# Mutating a nanobody against a DUF3303 domain-containing protein

The target is a DUF3303 domain-containing protein from Flavobacteriales.

Target sequence: MNRRIKLLWDFRGPAAKETAKHHAIHLKDFVKKEALALDIVGSNDLSEFHSVAFMVVEESMMIQIRDALLPHRGEVYVE

Starting nanobody, numbered sequentially along the chain: QVQLQESGGGLVQAGGSLRLSCAASGTGSIISEFGWYRQAPGKERELVASITILGRTKYADSVKGRFTISRDNAKNTVYLQMNSLKPEDTAVYYCAVDTLYRRFSGTPRRYWGQGTQVTVSS

This is the structural model for those sequences.
Amino acid sequence: MNRRIKLLWDFRGPAAKETAKHHAIHLKDFVKKEALALDIVGSNDLSEFHSVAFMVVEESMMIQIRDALLPHRGEVYVE
Amino acid sequence: QVQLQESGGGLVQAGGSLRLSCAASGTGSIISEFGWYRQAPGKERELVASITILGRTKYADSVKGRFTISRDNAKNTVYLQMNSLKPEDTAVYYCAVDTLYRRFSGTPRRYWGQGTQVTVSS
């Protein structure tokens, strides 16, 4: 079983929550347009002024998607 | 702003080949898809070929096997190799670009080039 990587975009400031939500909408559109098998996309609030958008990808696709979408960081995804 | 510079059109004999190019500039935009569309006089603009950022392609049935779309992500440039050209391929060919701008609209944005004439004589 291939590892899955969670790609993360950080948003900070008073608009962080709304910005992360909007970014996640565009990530969902990307998943649909590219017909990706994994549809694990969303946003989380880490604090009042720090939110993330995220997209989980198969490790085999990680480099291509990272280079295309320029996430800020990545971590191994454990369900 | 996204700006599109098309090139490579012209006059060619049936059976010949042309290669269209479209360079996108305007910085800061992630281009999710390039497309080539064409419009002949009195007809609606139609999709000829498209390619996504990860390389998924679509072709109109009328051009399958004769046309090949490709992209160079480093140059933000899309190409259309047109082989075995027929008079019915005569049209203005338009480059189209879809972007992933989430902050500026709730809908995807598509930008169009000015078009380049392709004329195939019999």

All structures and binding changes here are computed predictions, not observations.

## Step 1: R103Q

R103Q is predicted to make the binder bind about as well as before. Neither arginine nor glutamine at this CDR3 position keeps a lasting hold on the target, so removing the charge appears to matter little. The starting design remains the template.

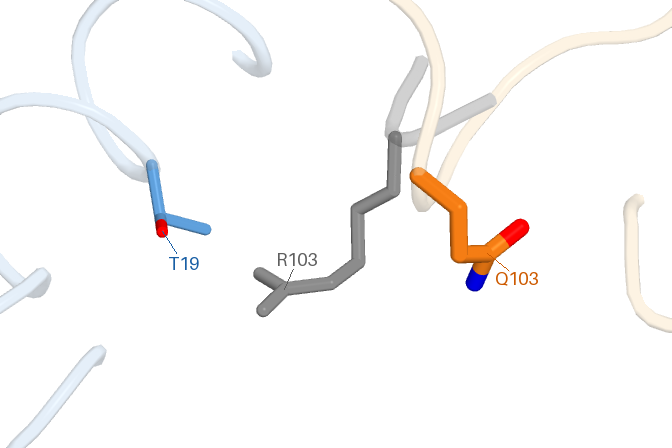
R103Q near target Thr19, with the old side chain gray, the new one orange and the target's residues blue. The close-ups each come from a single predicted structure, whose polar contacts are dashed; the discussion ignores those that don't recur across predictions.

## Step 2: S32L

For the S32L variant, the predicted strength of binding grows. Ser32, in CDR1, rests against target Lys33. Leucine keeps that contact and also reaches Phe30 on the same helix, probably because its longer, nonpolar side chain can cover both the aromatic ring and the lysine's hydrocarbon stem. Elsewhere, binder Ile30 picks up target Leu70, binder Thr52 meets Lys33, and binder Leu100 meets His23. This variant becomes the template.

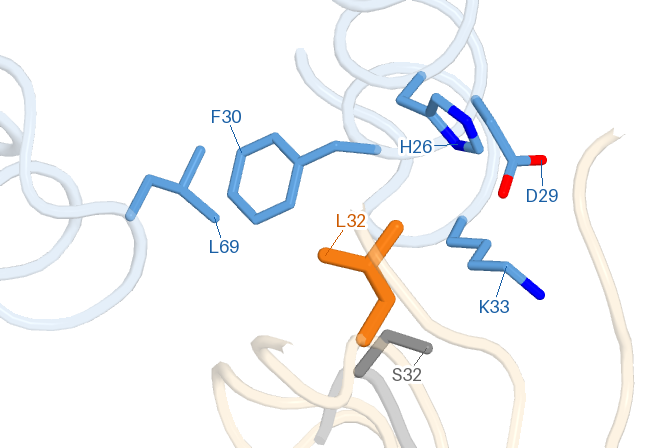
S32L with target His26, Asp29, Phe30, Lys33 and Leu69.

## Step 3: R102L

Against the target, R102L makes for a worse predicted binder. Arg102, in CDR3, grazes target Phe11, Thr19, His23 and Leu70, whereas leucine only brushes His23 and Leu69. Arginine's reach may be useful, although such light contacts explain little. The template keeps Arg102.

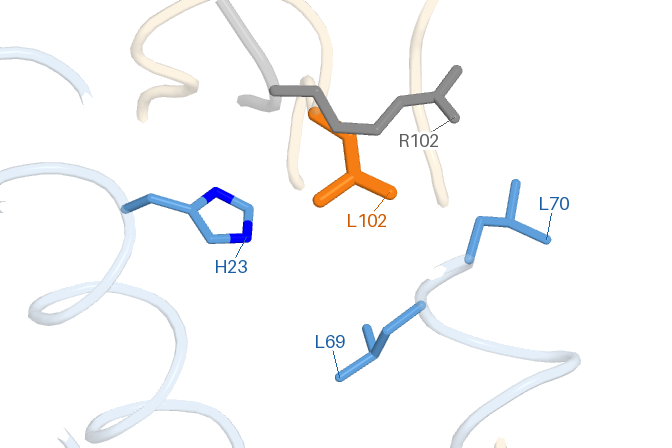
R102L with target His23, Leu69 and Leu70.

## Step 4: T107P

T107P makes the binder bind better in the prediction. Thr107, in CDR3, has no persistent partner, and proline only skims target His26. Its neighbour Pro108, however, now lies against target Ile25, while binder Ile30 lets go of Leu70. Proline restricts the backbone, so I suspect it helps by shaping the loop to fit the helix. T107P joins S32L in the template.

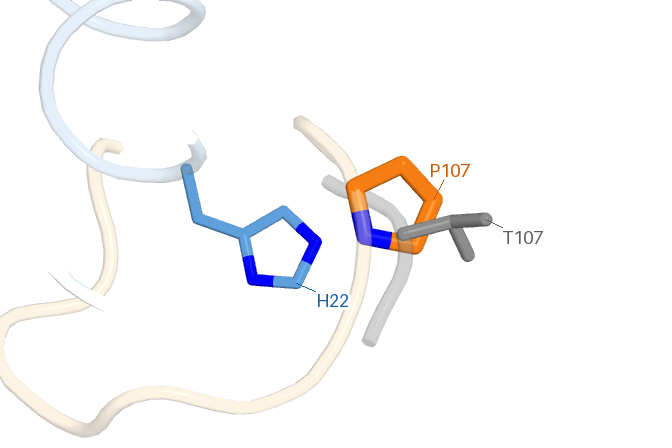
T107P with target His22.

## Step 5: I30L

For the I30L variant, computed binding strengthens. Both isomers at this CDR1 position sit against target Leu69, and the new contacts appear elsewhere. Binder Leu32 extends to target Asp29, and in CDR3, Thr99 and Tyr101 form backbone hydrogen bonds with target His26 and His23, respectively. Moving the side-chain branch away from the backbone may let the loops settle more closely. I30L is carried forward, making the template I30L/S32L/T107P.

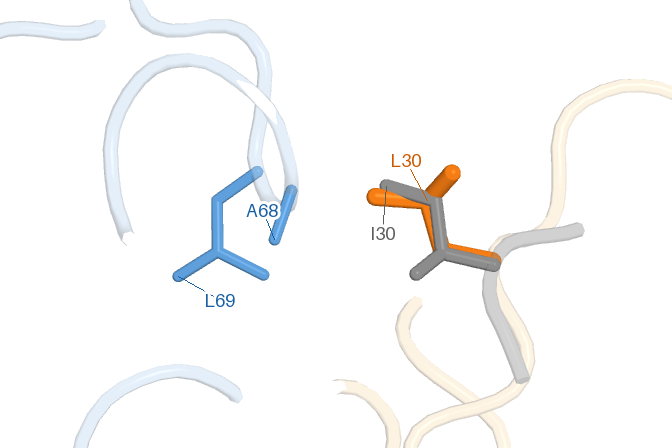
I30L with target Ala68 and Leu69.

## Step 6: P108L

P108L makes for a much worse binder in the model. Pro108, in CDR3, lies against target Ile25 and His26, but leucine finds no stable partner. CDR1 suffers too: Leu30 leaves target Leu69, and Leu32 leaves Asp29 and Phe30. New CDR2 contacts, Leu54 with target Ile65 and Arg56 with Ala35, do not compensate. The proline ring probably supplies both a compact contact surface and a loop shape, and it stays in the template.

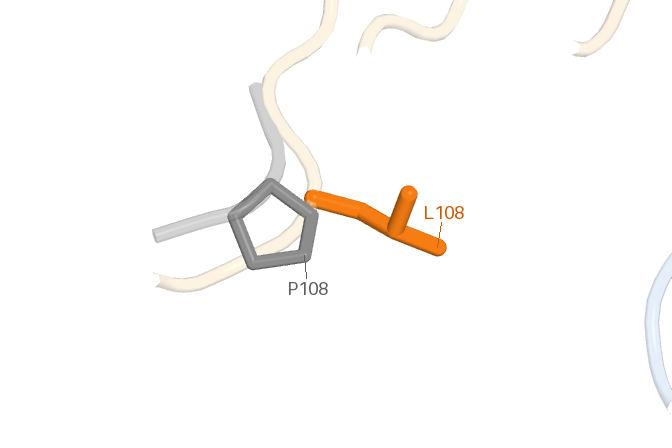
P108L, with the old binder laid onto the new pose and no target residue close enough to draw.

## Step 7: S105L

S105L is predicted to make the binder bind far more weakly. Ser105, in CDR3, nestles against Glu18, Thr19 and His22 of the target helix, and leucine holds none of them. Binder Leu32 also loses Asp29, Leu100 loses His23, and Thr99 loses its hydrogen bond to His26. A bulky hydrocarbon seems poorly suited to this polar patch. The template is unchanged.

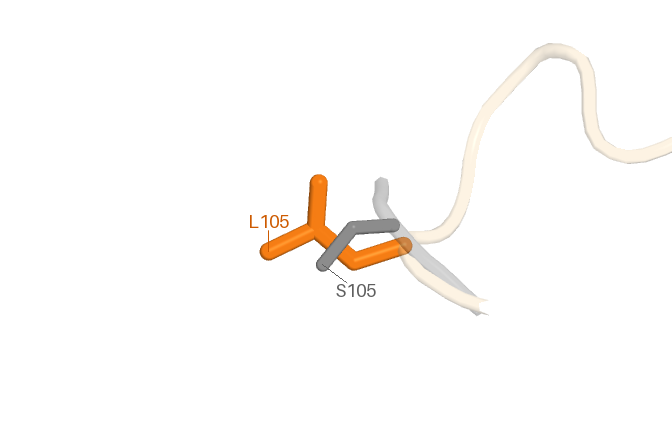
S105L, with the old binder overlaid on the new pose and no target residue within drawing range.

## Step 8: L100F

For the L100F variant, the expected strength of binding shrinks. Leu100, in CDR3, contacts target His23 and His26. Phenylalanine keeps both and adds Leu27 and Leu69, but the backbone hydrogen bond between binder Thr99 and His26 disappears. The ring may displace the adjacent backbone, so touching more of the target need not mean fitting it better. Leu100 stays.

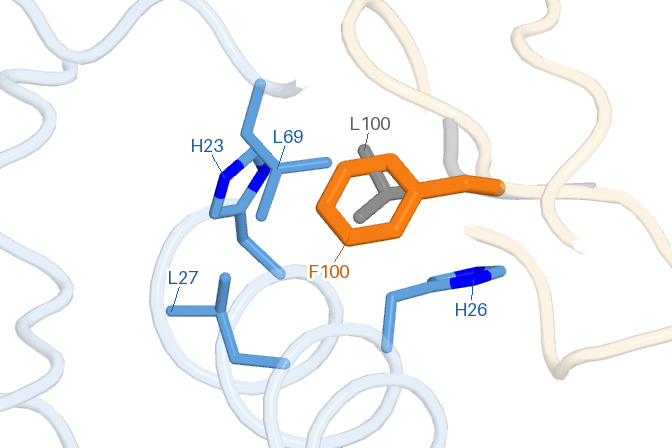
L100F with target His23, His26, Leu27 and Leu69.

## Step 9: I53T

Against the target, I53T makes for a far poorer predicted binder. Ile53, in CDR2, covers target Phe30 and Ala68. With threonine the binder cannot be placed reliably, so its contacts cannot be read. Threonine is branched like isoleucine but shorter and polar, and presumably covers this hydrophobic patch poorly. The template retains Ile53.

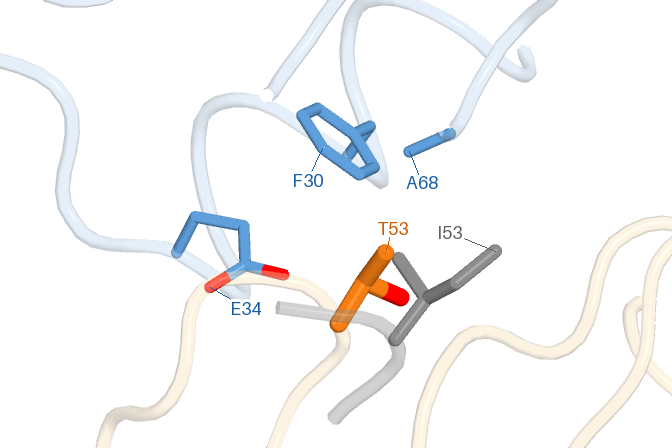
I53T with target Phe30, Glu34 and Ala68.

## Step 10: F104R

F104R makes the binder bind much worse, by prediction. Phe104, in CDR3, only grazes target Thr19. Arg104 forms a backbone hydrogen bond with target His22, and binder Leu100 gains one with His26. However, binder Leu30, Leu32 and Asp98 lose their packing against target Leu69, Asp29 and Lys33, respectively. These scattered losses suggest a shifted pose; phenylalanine may support the loop more than its light contact implies. The mutation is dropped.

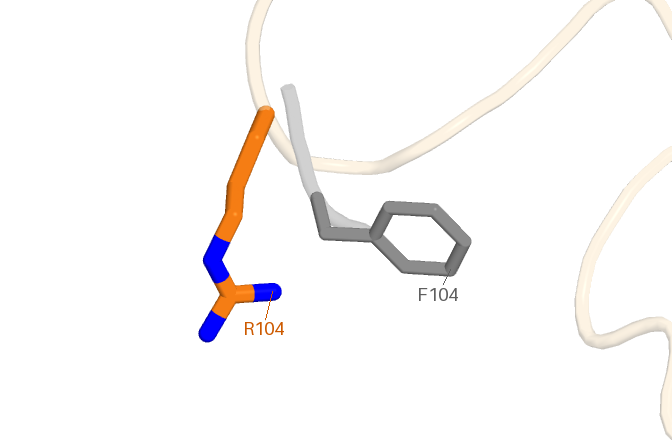
F104R, with the old binder laid onto the new pose and no target residue near enough to show.

## Step 11: I53L

For the I53L variant, modelled binding weakens sharply. Leucine keeps target Ala68 and makes a backbone hydrogen bond to Glu34, but gives up isoleucine's contact with Phe30. Binder Arg56 gains target Ala35, while Leu30 loses Leu69 and Leu32 loses Asp29 and Phe30. Taken with threonine, this suggests that the site needs isoleucine's shape as well as its hydrophobicity. Ile53 stays.

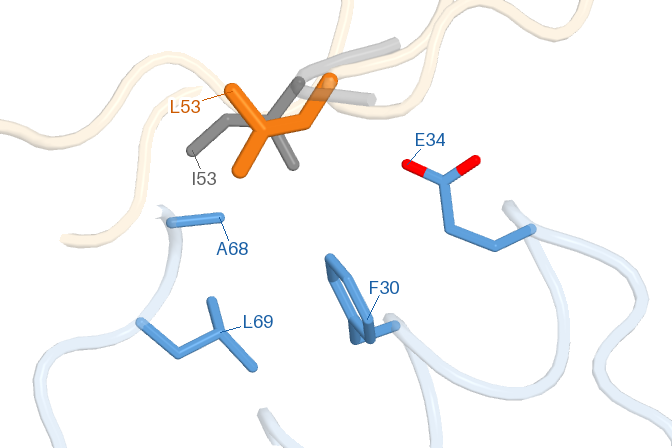
I53L with target Phe30, Glu34, Ala68 and Leu69.

## Step 12: S105P

S105P makes for a much weaker computed binder. Where serine sits closely against target Glu18, Thr19 and His22, proline merely skims the last two. Binder Tyr101 also loses its hydrogen bond to His23 and its contact with His26. Proline is compact, but it lacks serine's hydroxyl and backbone NH and may bend the loop unfavorably here. The template keeps serine.

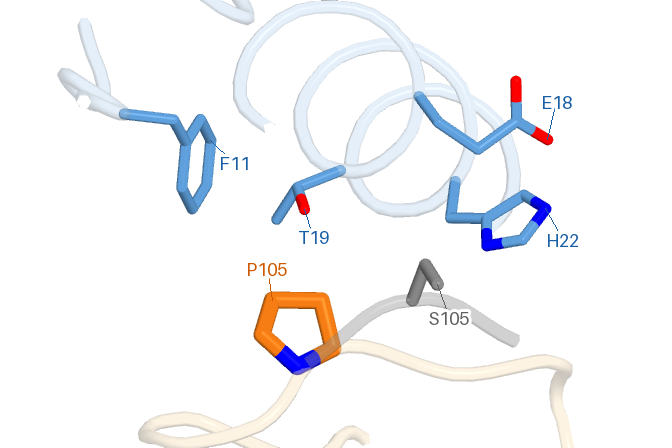
S105P with target Phe11, Glu18, Thr19 and His22.

## Step 13: L54R

L54R is expected to make the binder bind far worse. Leu54, in CDR2, rests on target Phe30 and Glu34 and makes a backbone hydrogen bond to Glu34. Arginine could in principle pair with that glutamate, but the variant has no trustworthy binding position. A long, charged side chain is probably a poor substitute for leucine beside the Phe30 ring. Leu54 is retained.

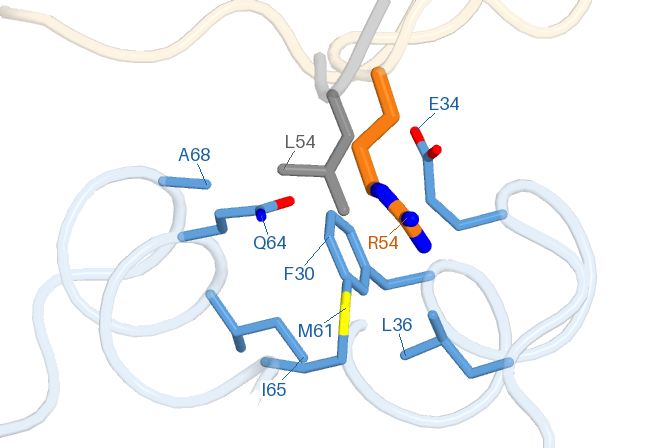
L54R with target Phe30, Glu34, Leu36, Met61, Gln64, Ile65 and Ala68.

## Step 14: S105M

For the S105M variant, predicted binding falls steeply. Methionine keeps serine's contacts with target Glu18 and Thr19 but loses His22. Binder Tyr101 again releases target His23 and His26, and Leu32 releases Asp29. Even a flexible nonpolar chain seems too large to let the loop lie close to the helix. The template stands.

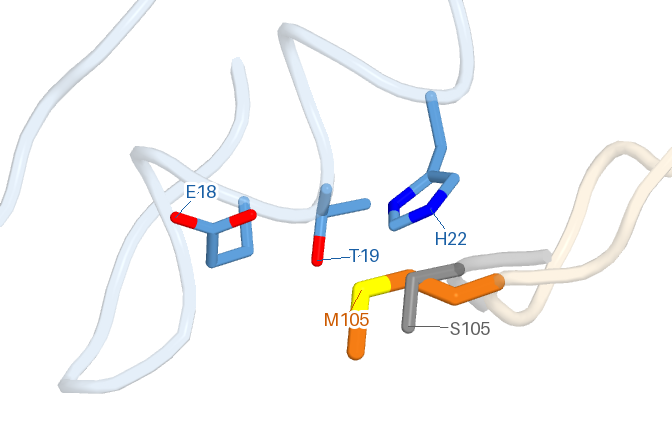
S105M with target Glu18, Thr19 and His22.

## Step 15: L32F

Against the target, L32F makes for a far worse modelled binder. Leu32 spans target Asp29, Phe30 and Lys33, whereas phenylalanine settles on none of them. Binder Glu33, Thr52 and Asp98 also stop packing against Lys33. Serine apparently underfills this space and a rigid ring overfills it, leaving leucine as the best fit tried. It remains in the template.

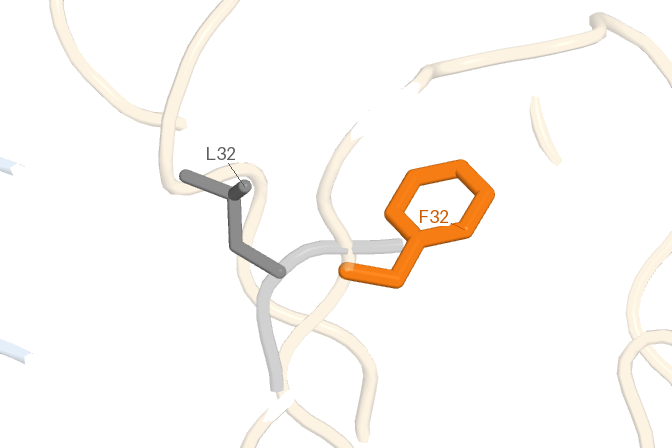
L32F, with the old binder overlaid on the new pose and no target residue close enough to appear.

## Step 16: S105R

S105R makes the binder bind worse in the prediction, though the drop is smaller than with leucine, proline or methionine. Arginine keeps target His22 but loses Thr19 and Glu18, despite the glutamate's opposite charge. Binder Leu32 loses Asp29, and the backbone hydrogen bonds from Thr99 to His26 and Tyr101 to His23 go too. Every replacement tried here is larger than serine and lacks its hydroxyl, so either property could matter. Ser105 stays.

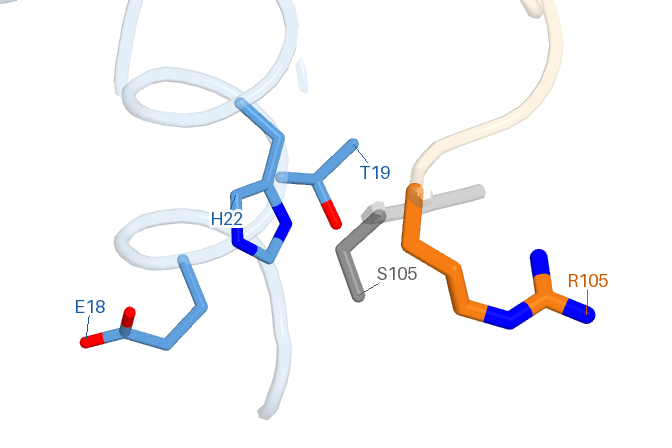
S105R with target Glu18, Thr19 and His22.

## The resulting design: I30L/S32L/T107P

The best design overall is I30L/S32L/T107P. It is predicted to bind far better than the starting nanobody, and its interface is modelled with confidence.

Final sequence: QVQLQESGGGLVQAGGSLRLSCAASGTGSLILEFGWYRQAPGKERELVASITILGRTKYADSVKGRFTISRDNAKNTVYLQMNSLKPEDTAVYYCAVDTLYRRFSGPPRRYWGQGTQVTVSS

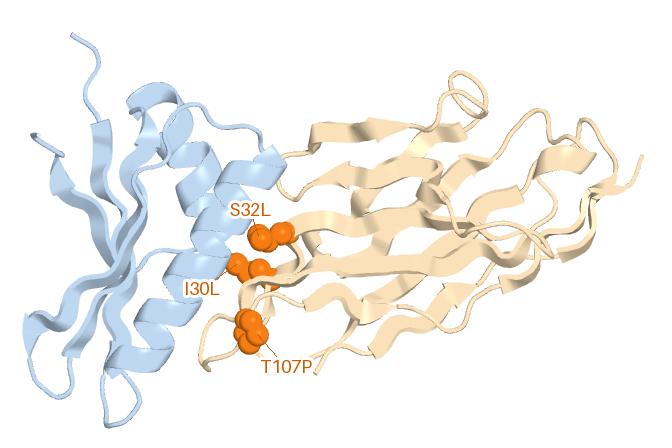
The whole final complex, with the target pale blue, the binder pale orange and the side chains that differ from the start as orange spheres.

## What this target wants

The predictions favor well-fitted aliphatic side chains over the target's Phe30, Ala68 and Leu69: leucine at binder positions 30, 32 and 54, and isoleucine at 53. Beside this patch, binder Glu33 and Asp98 form salt bridges with target Lys33, and Thr52 and the Leu54 backbone hydrogen-bond to Glu34. These polar contacts persist from the starting design, though positions 33, 52 and 98 were never varied.

Along the target helix from Glu18 to His26, the predictions favor a close-lying CDR3. Thr99, Tyr101 and Gly106 make backbone hydrogen bonds with the target's histidines, Leu100 covers His23 and His26, and small, polar Ser105 fits against Glu18, Thr19 and His22. Prolines at 107 and 108 probably hold the loop's shape. Arg102, which ends up against target Leu70, and Phe104 are worth keeping, while position 103 tolerates glutamine.

The models argue against phenylalanine at 32 or 100, larger residues at 105, leucine at 53, 102 or 108, threonine at 53, and arginine at 54 or 104. On this surface, a new contact seems worth little if it unseats those already in place.